# Reshaping an antibody against an isochorismatase

The surface this antibody covered, on an isochorismatase from Burkholderiaceae, was made mostly of beta strands, with a little of the adjoining loops. It offered an exposed tyrosine among hydrophobic side chains, a glutamate-rich stretch ending in a proline, and a loop arginine.

Target sequence: MNRVTPIQHSPYTVSVYPIEQEPGLWFATYMIAEYRNGAERIVANVAMRHDTHRSEARARQAARRAGEHAAARLRQQ

Starting antibody Fv: VH: QVQLVQSGAEVKKPGSSVKVSCKASGGTFSRHWLHWVRQAPGQGLEWIGRIYPGLGKTNYNQKFKGRATITADKSTSTAYMELSSLRSEDTAVYYCARVGYPPDLELDYWGQGTLVTVSS VL: QIQLTQSPSSLSASVGDRVTITCSASSSIPFVYWYQQKPGKAPKAWIYYTDNLESGVPSRFSGSGSGTDYTLTISSLQPEDFATYYCQQHVQLPITFGGGTKVEIK

Every structure and binding outcome here was computed, and none was measured in an experiment. Residues are numbered sequentially along each chain, with the antibody's marked VH or VL.

At the start, VH sat mainly over target Glu20 to Pro23, while VL covered target Tyr17 and the neighboring strands. Each design added a mutation to the incumbent, the best design so far, and was compared with it.

## VH p.Leu105Gln

VH p.Leu105Gln, in CDR-H3, was predicted to be deleterious, so the starting design stayed. The leucine had only grazed target Ile19, Glu20 and Gln21, yet the glutamine design could not be placed reliably on the target. A polar amide may have suited this spot less well than a hydrophobic side chain.

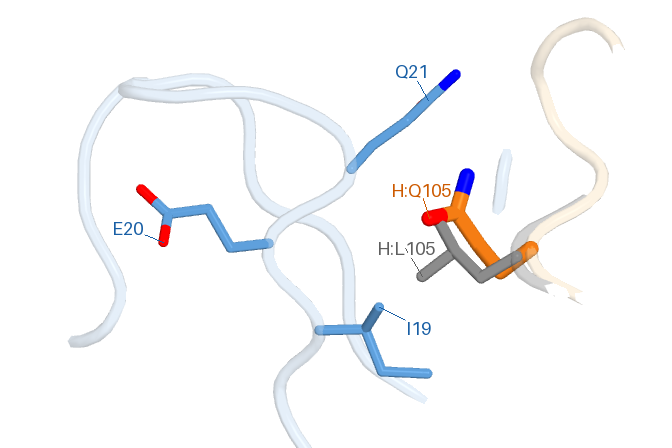
VH p.Leu105Gln laid onto the incumbent's pose, with the old side chain gray, the new one orange, and target Ile19, Glu20 and Gln21 blue. These views use one predicted model apiece and draw its polar contacts as dashes; some don't hold up in repeat predictions, and the text doesn't count them.

## VL p.Val91Tyr

Predicted affinity was lower with VL p.Val91Tyr, and the mutation was dropped. This CDR-L3 valine had rested against target Tyr17, whereas the tyrosine design had no dependable binding geometry. The aromatic ring was perhaps too large for the space the valine filled.

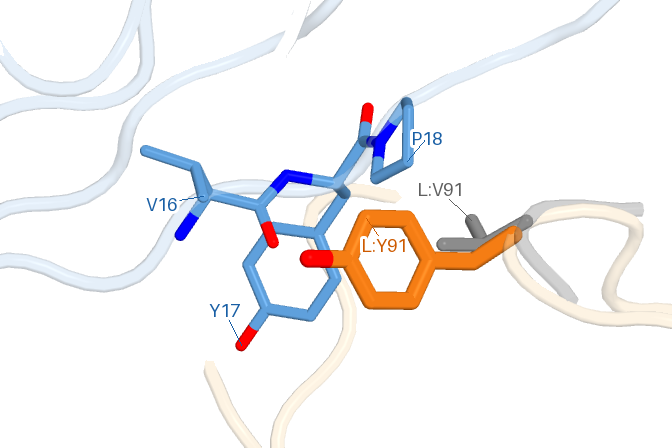
VL p.Val91Tyr overlaid on the incumbent's pose, beside target Val16, Tyr17 and Pro18.

## VL p.Pro30Tyr

VL p.Pro30Tyr reduced predicted binding and was set aside. The CDR-L1 proline had nestled against target Tyr17, Thr29 and Met31, with its backbone hydrogen-bonded to target Asn45. No convincing complex emerged with tyrosine. Proline is compact and restrains the backbone, so the swap may have disturbed both the fit and the loop's shape.

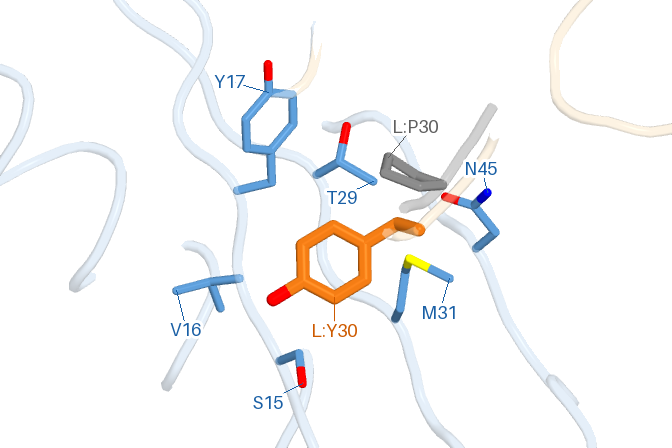
VL p.Pro30Tyr among target residues including Tyr17, Thr29, Met31 and Asn45.

## VL p.Ser28Leu

VL p.Ser28Leu, also in CDR-L1, was predicted to be beneficial, and this design became the incumbent. Serine had made a backbone hydrogen bond to target Tyr17 and another hydrogen bond to target Glu40. Leucine kept the first and traded the second for packing against Glu40. Glutamate has a short hydrocarbon stem beneath its charge, and covering it may have been worth more than a hydrogen bond that water could also supply.

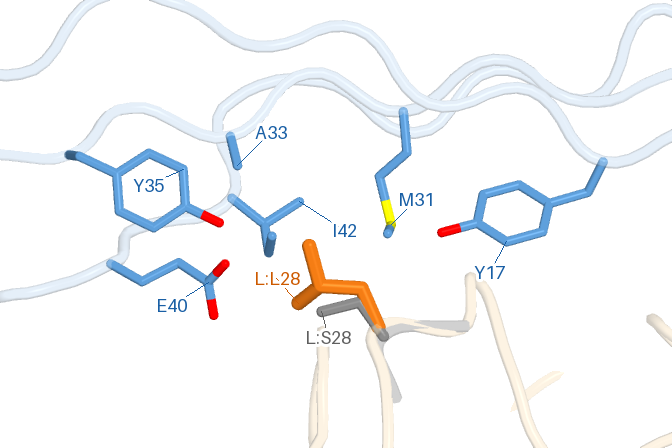
VL p.Ser28Leu with nearby target residues, including Tyr17, Tyr35, Glu40 and Ile42.

## VL p.Asn52Lys

With VL p.Asn52Lys, predicted affinity was higher, and the lysine was carried forward. Neither residue at this CDR-L2 position made a lasting contact with the target. The mutation added a positive charge, but the contacts did not explain the gain.

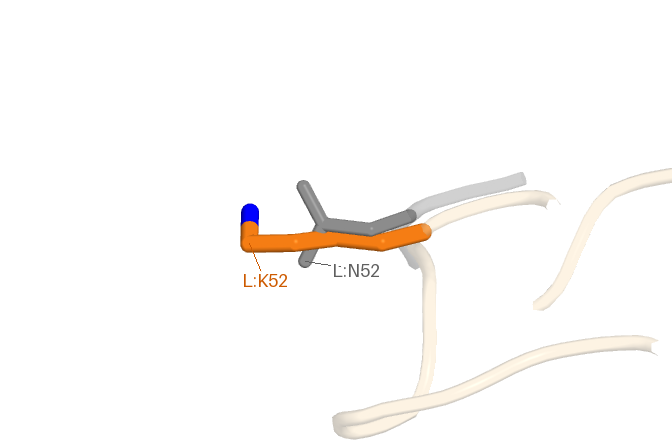
VL p.Asn52Lys, with no target residue near enough to be drawn.

## VH p.Pro103Gly

VH p.Pro103Gly was predicted to be severely damaging, so the proline remained. It had leaned on target Arg49 from CDR-H3, and the glycine design found no well-defined position on the target. Glycine removes the ring and frees the backbone, which plausibly cost both a packing surface and the local shape that presented it.

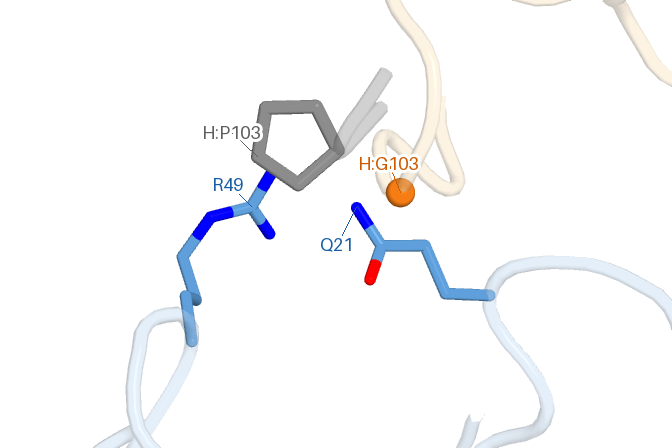
VH p.Pro103Gly near target Gln21 and Arg49.

## VH p.Pro102Gly

VH p.Pro102Gly improved predicted binding and joined the incumbent. This proline had lain against target Gln21. Glycine made no persistent target contact, but VH Leu105 now packed against Gln21 instead. The added flexibility may have let CDR-H3 settle more comfortably. The same substitution thus had opposite predicted effects at adjacent prolines.

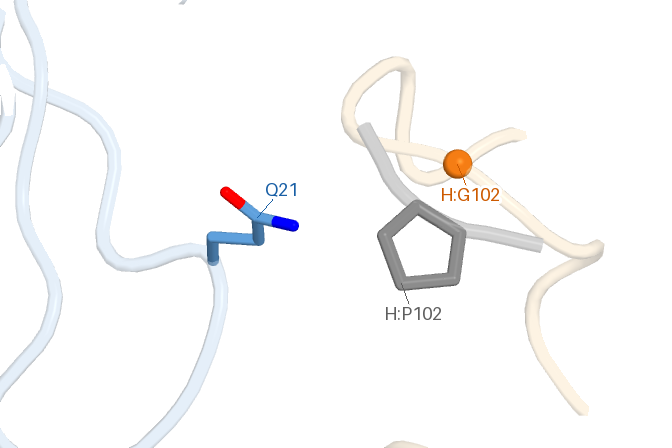
VH p.Pro102Gly beside target Gln21.

## VL p.Phe31His

In CDR-L1, VL p.Phe31His was predicted to be advantageous and was kept. The phenylalanine, which had packed against target Ile19 at the start, only brushed it in the incumbent, and histidine had no regular partner on the target. No new contact accounted for the result, though a more polar ring may have suited a position so little engaged with the target.

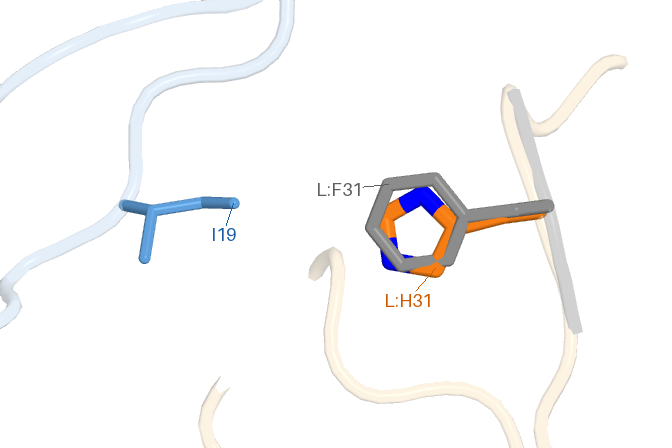
VL p.Phe31His shown with target Ile19.

## VH p.Tyr52Ser

Predicted affinity was much lower with VH p.Tyr52Ser, and the incumbent stood. The CDR-H2 tyrosine had hydrogen-bonded to target Glu22 and packed against both Glu22 and Pro23. Serine retained only the Pro23 contact.

The losses spread. VH Trp33 gave up its hydrogen bond to the backbone of target Gln21, VH Lys57 its packing against target Pro23, and VL Leu28 its packing against target Glu40. A new salt bridge between VH Arg31 and target Glu22 did not compensate, suggesting that the ring helped seat the wider interface.

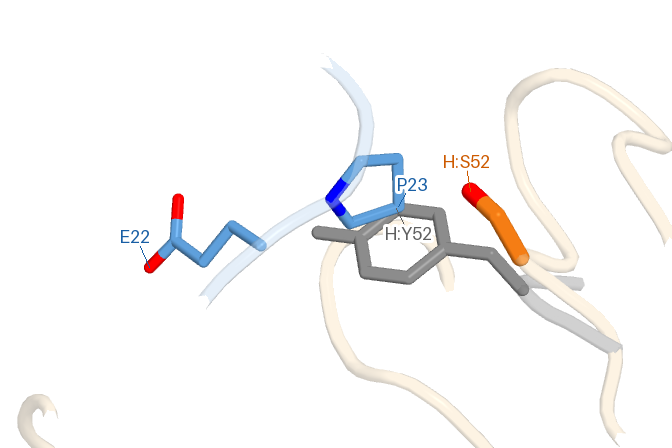
VH p.Tyr52Ser next to target Glu22 and Pro23.

## VH p.Tyr52Arg

VH p.Tyr52Arg was predicted to be strongly deleterious, and tyrosine again stayed. Arginine could in principle pair with target Glu22, but this design yielded no trustworthy pose. Together with the serine result, this suggested that neither a hydroxyl nor a complementary charge could replace a ring lying against target Glu22 and Pro23.

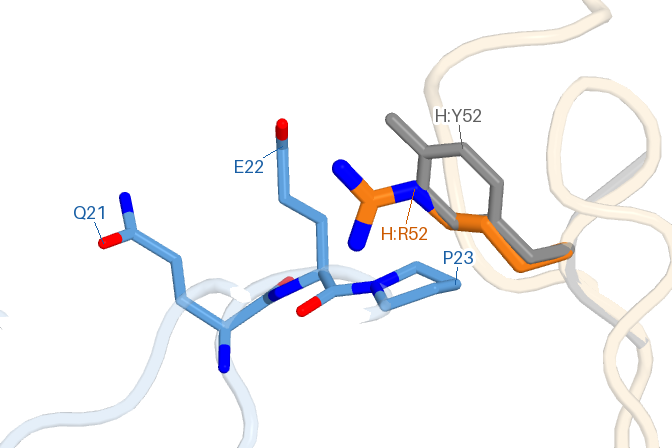
VH p.Tyr52Arg superimposed on the incumbent's pose, with target Gln21, Glu22 and Pro23.

## VL p.Tyr49Leu

VL p.Tyr49Leu raised predicted affinity, giving a new incumbent. The CDR-L2 tyrosine had still packed against target Arg49, although the hydrogen bond they shared in the starting design was already gone. Leucine made only glancing contact with that arginine. A smaller side chain may have left Arg49 more room, but the contacts alone did not explain the improvement.

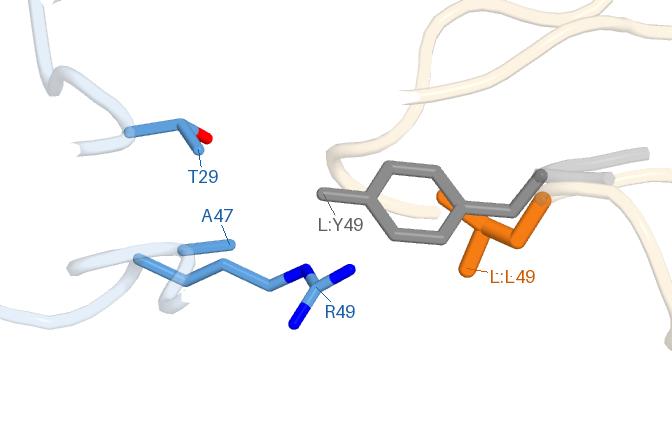
VL p.Tyr49Leu with target Thr29, Ala47 and Arg49.

## VH p.Leu55Tyr

Predicted binding was essentially unchanged by VH p.Leu55Tyr, so the incumbent kept its leucine. Both side chains rested on target Pro23 from CDR-H2. Either an aliphatic or an aromatic surface apparently sufficed to cover this part of the proline.

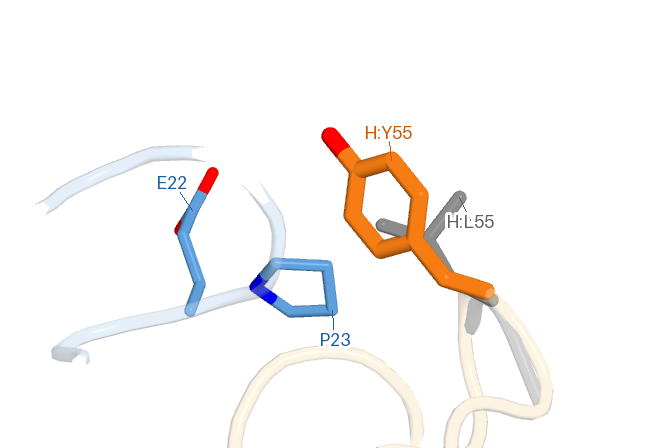
VH p.Leu55Tyr alongside target Glu22 and Pro23.

## VH p.Trp33Glu

VH p.Trp33Glu sharply reduced predicted binding and was discarded. The CDR-H1 tryptophan had stretched across target Glu20, Gln21, Glu22 and Pro23, hydrogen-bonding to the backbone of the first two. With glutamate, the antibody's placement became uncertain. The mutation removed a broad ring and probably also brought a negative charge too near two acidic target residues.

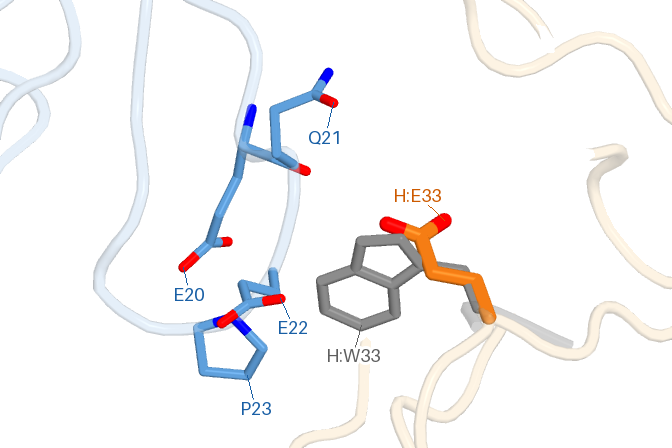
VH p.Trp33Glu laid onto the incumbent's pose, against target Glu20 to Pro23.

## VL p.Val91Ile

VL p.Val91Ile was predicted to be neutral and was not adopted. Isoleucine preserved valine's packing against target Tyr17 and also reached target Ile19, without a clear benefit. Given the earlier tyrosine result, the position seemed to have room for one more carbon on a branched side chain, but not for a large ring.

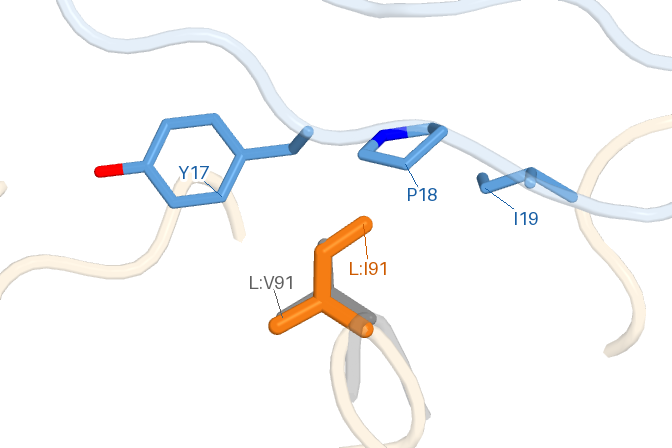
VL p.Val91Ile near target Tyr17, Pro18 and Ile19.

## VH p.Trp33Tyr

VH p.Trp33Tyr was predicted to be highly damaging, leaving tryptophan in place. Tyrosine still lay against target Gln21, Glu22 and Pro23 and formed a hydrogen bond to Glu20. It lacked, however, tryptophan's packing against Glu20 and its hydrogen bonds to the target backbone. Since glutamate had also fared badly, the position probably depended on the indole's particular size and hydrogen-bonding geometry.

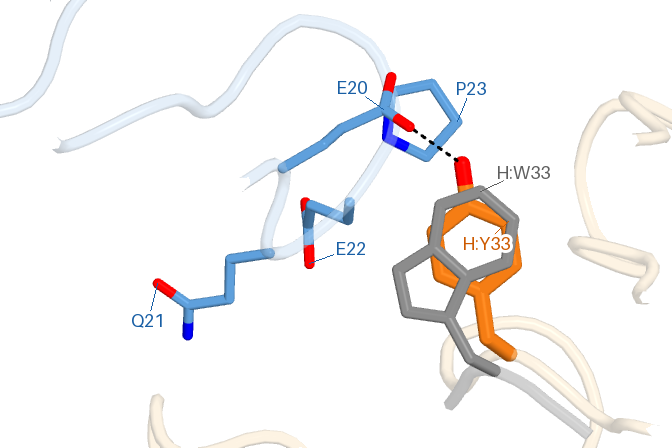
VH p.Trp33Tyr with target Glu20, Gln21, Glu22 and Pro23.

## VH p.Pro102Gly with VL p.Ser28Leu + p.Phe31His + p.Tyr49Leu + p.Asn52Lys

The best design overall carried these five mutations. Its predicted binding was greatly improved over the start, and its interface was modelled with confidence.

Final sequences: VH: QVQLVQSGAEVKKPGSSVKVSCKASGGTFSRHWLHWVRQAPGQGLEWIGRIYPGLGKTNYNQKFKGRATITADKSTSTAYMELSSLRSEDTAVYYCARVGYGPDLELDYWGQGTLVTVSS VL: QIQLTQSPSSLSASVGDRVTITCSASSLIPHVYWYQQKPGKAPKAWIYLTDKLESGVPSRFSGSGSGTDYTLTISSLQPEDFATYYCQQHVQLPITFGGGTKVEIK

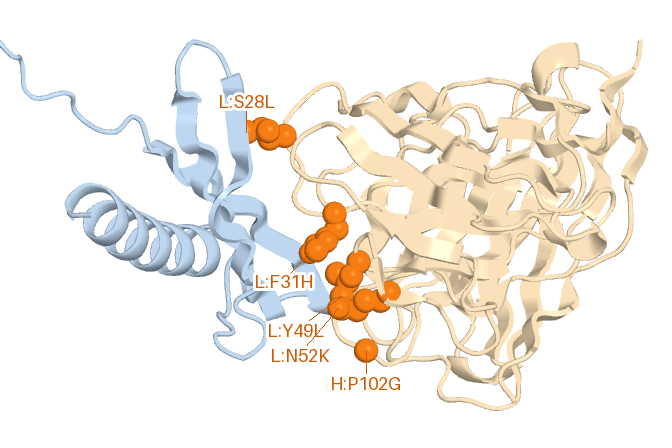
The whole final complex, with the target pale blue, the antibody pale orange, and side chains that differ from the start as orange spheres.

## What this target wants from a binder

Over target Glu20 to Pro23, the predictions favored two specific aromatics: VH Trp33, spanning the stretch and bonding to its backbone, and VH Tyr52, engaging Glu22 and Pro23. Around them, VH Arg50 and Lys57 formed salt bridges with target Glu20, though neither was varied, and VH position 55 accepted leucine or tyrosine.

In CDR-H3, they favored a rigid VH Pro103 against target Arg49, a hydrophobic VH Leu105 by target Ile19, and a flexible VH Gly102. VH Asp104, also never varied, made a salt bridge with target Arg49 in the final model.

Around target Tyr17, the preference was for compact nonpolar residues, namely VL Pro30 and valine or isoleucine at VL position 91, with VL Leu28 covering target Glu40. VL His31, Leu49 and Lys52 were favored despite little or no target contact, so their advantage was harder to interpret.

The predictions argued against replacing either central aromatic, even with another ring at VH position 33 or a positive charge at VH position 52. They also disfavored glycine at VH position 103, a polar amide at VH position 105, and bulky rings at VL positions 30 and 91.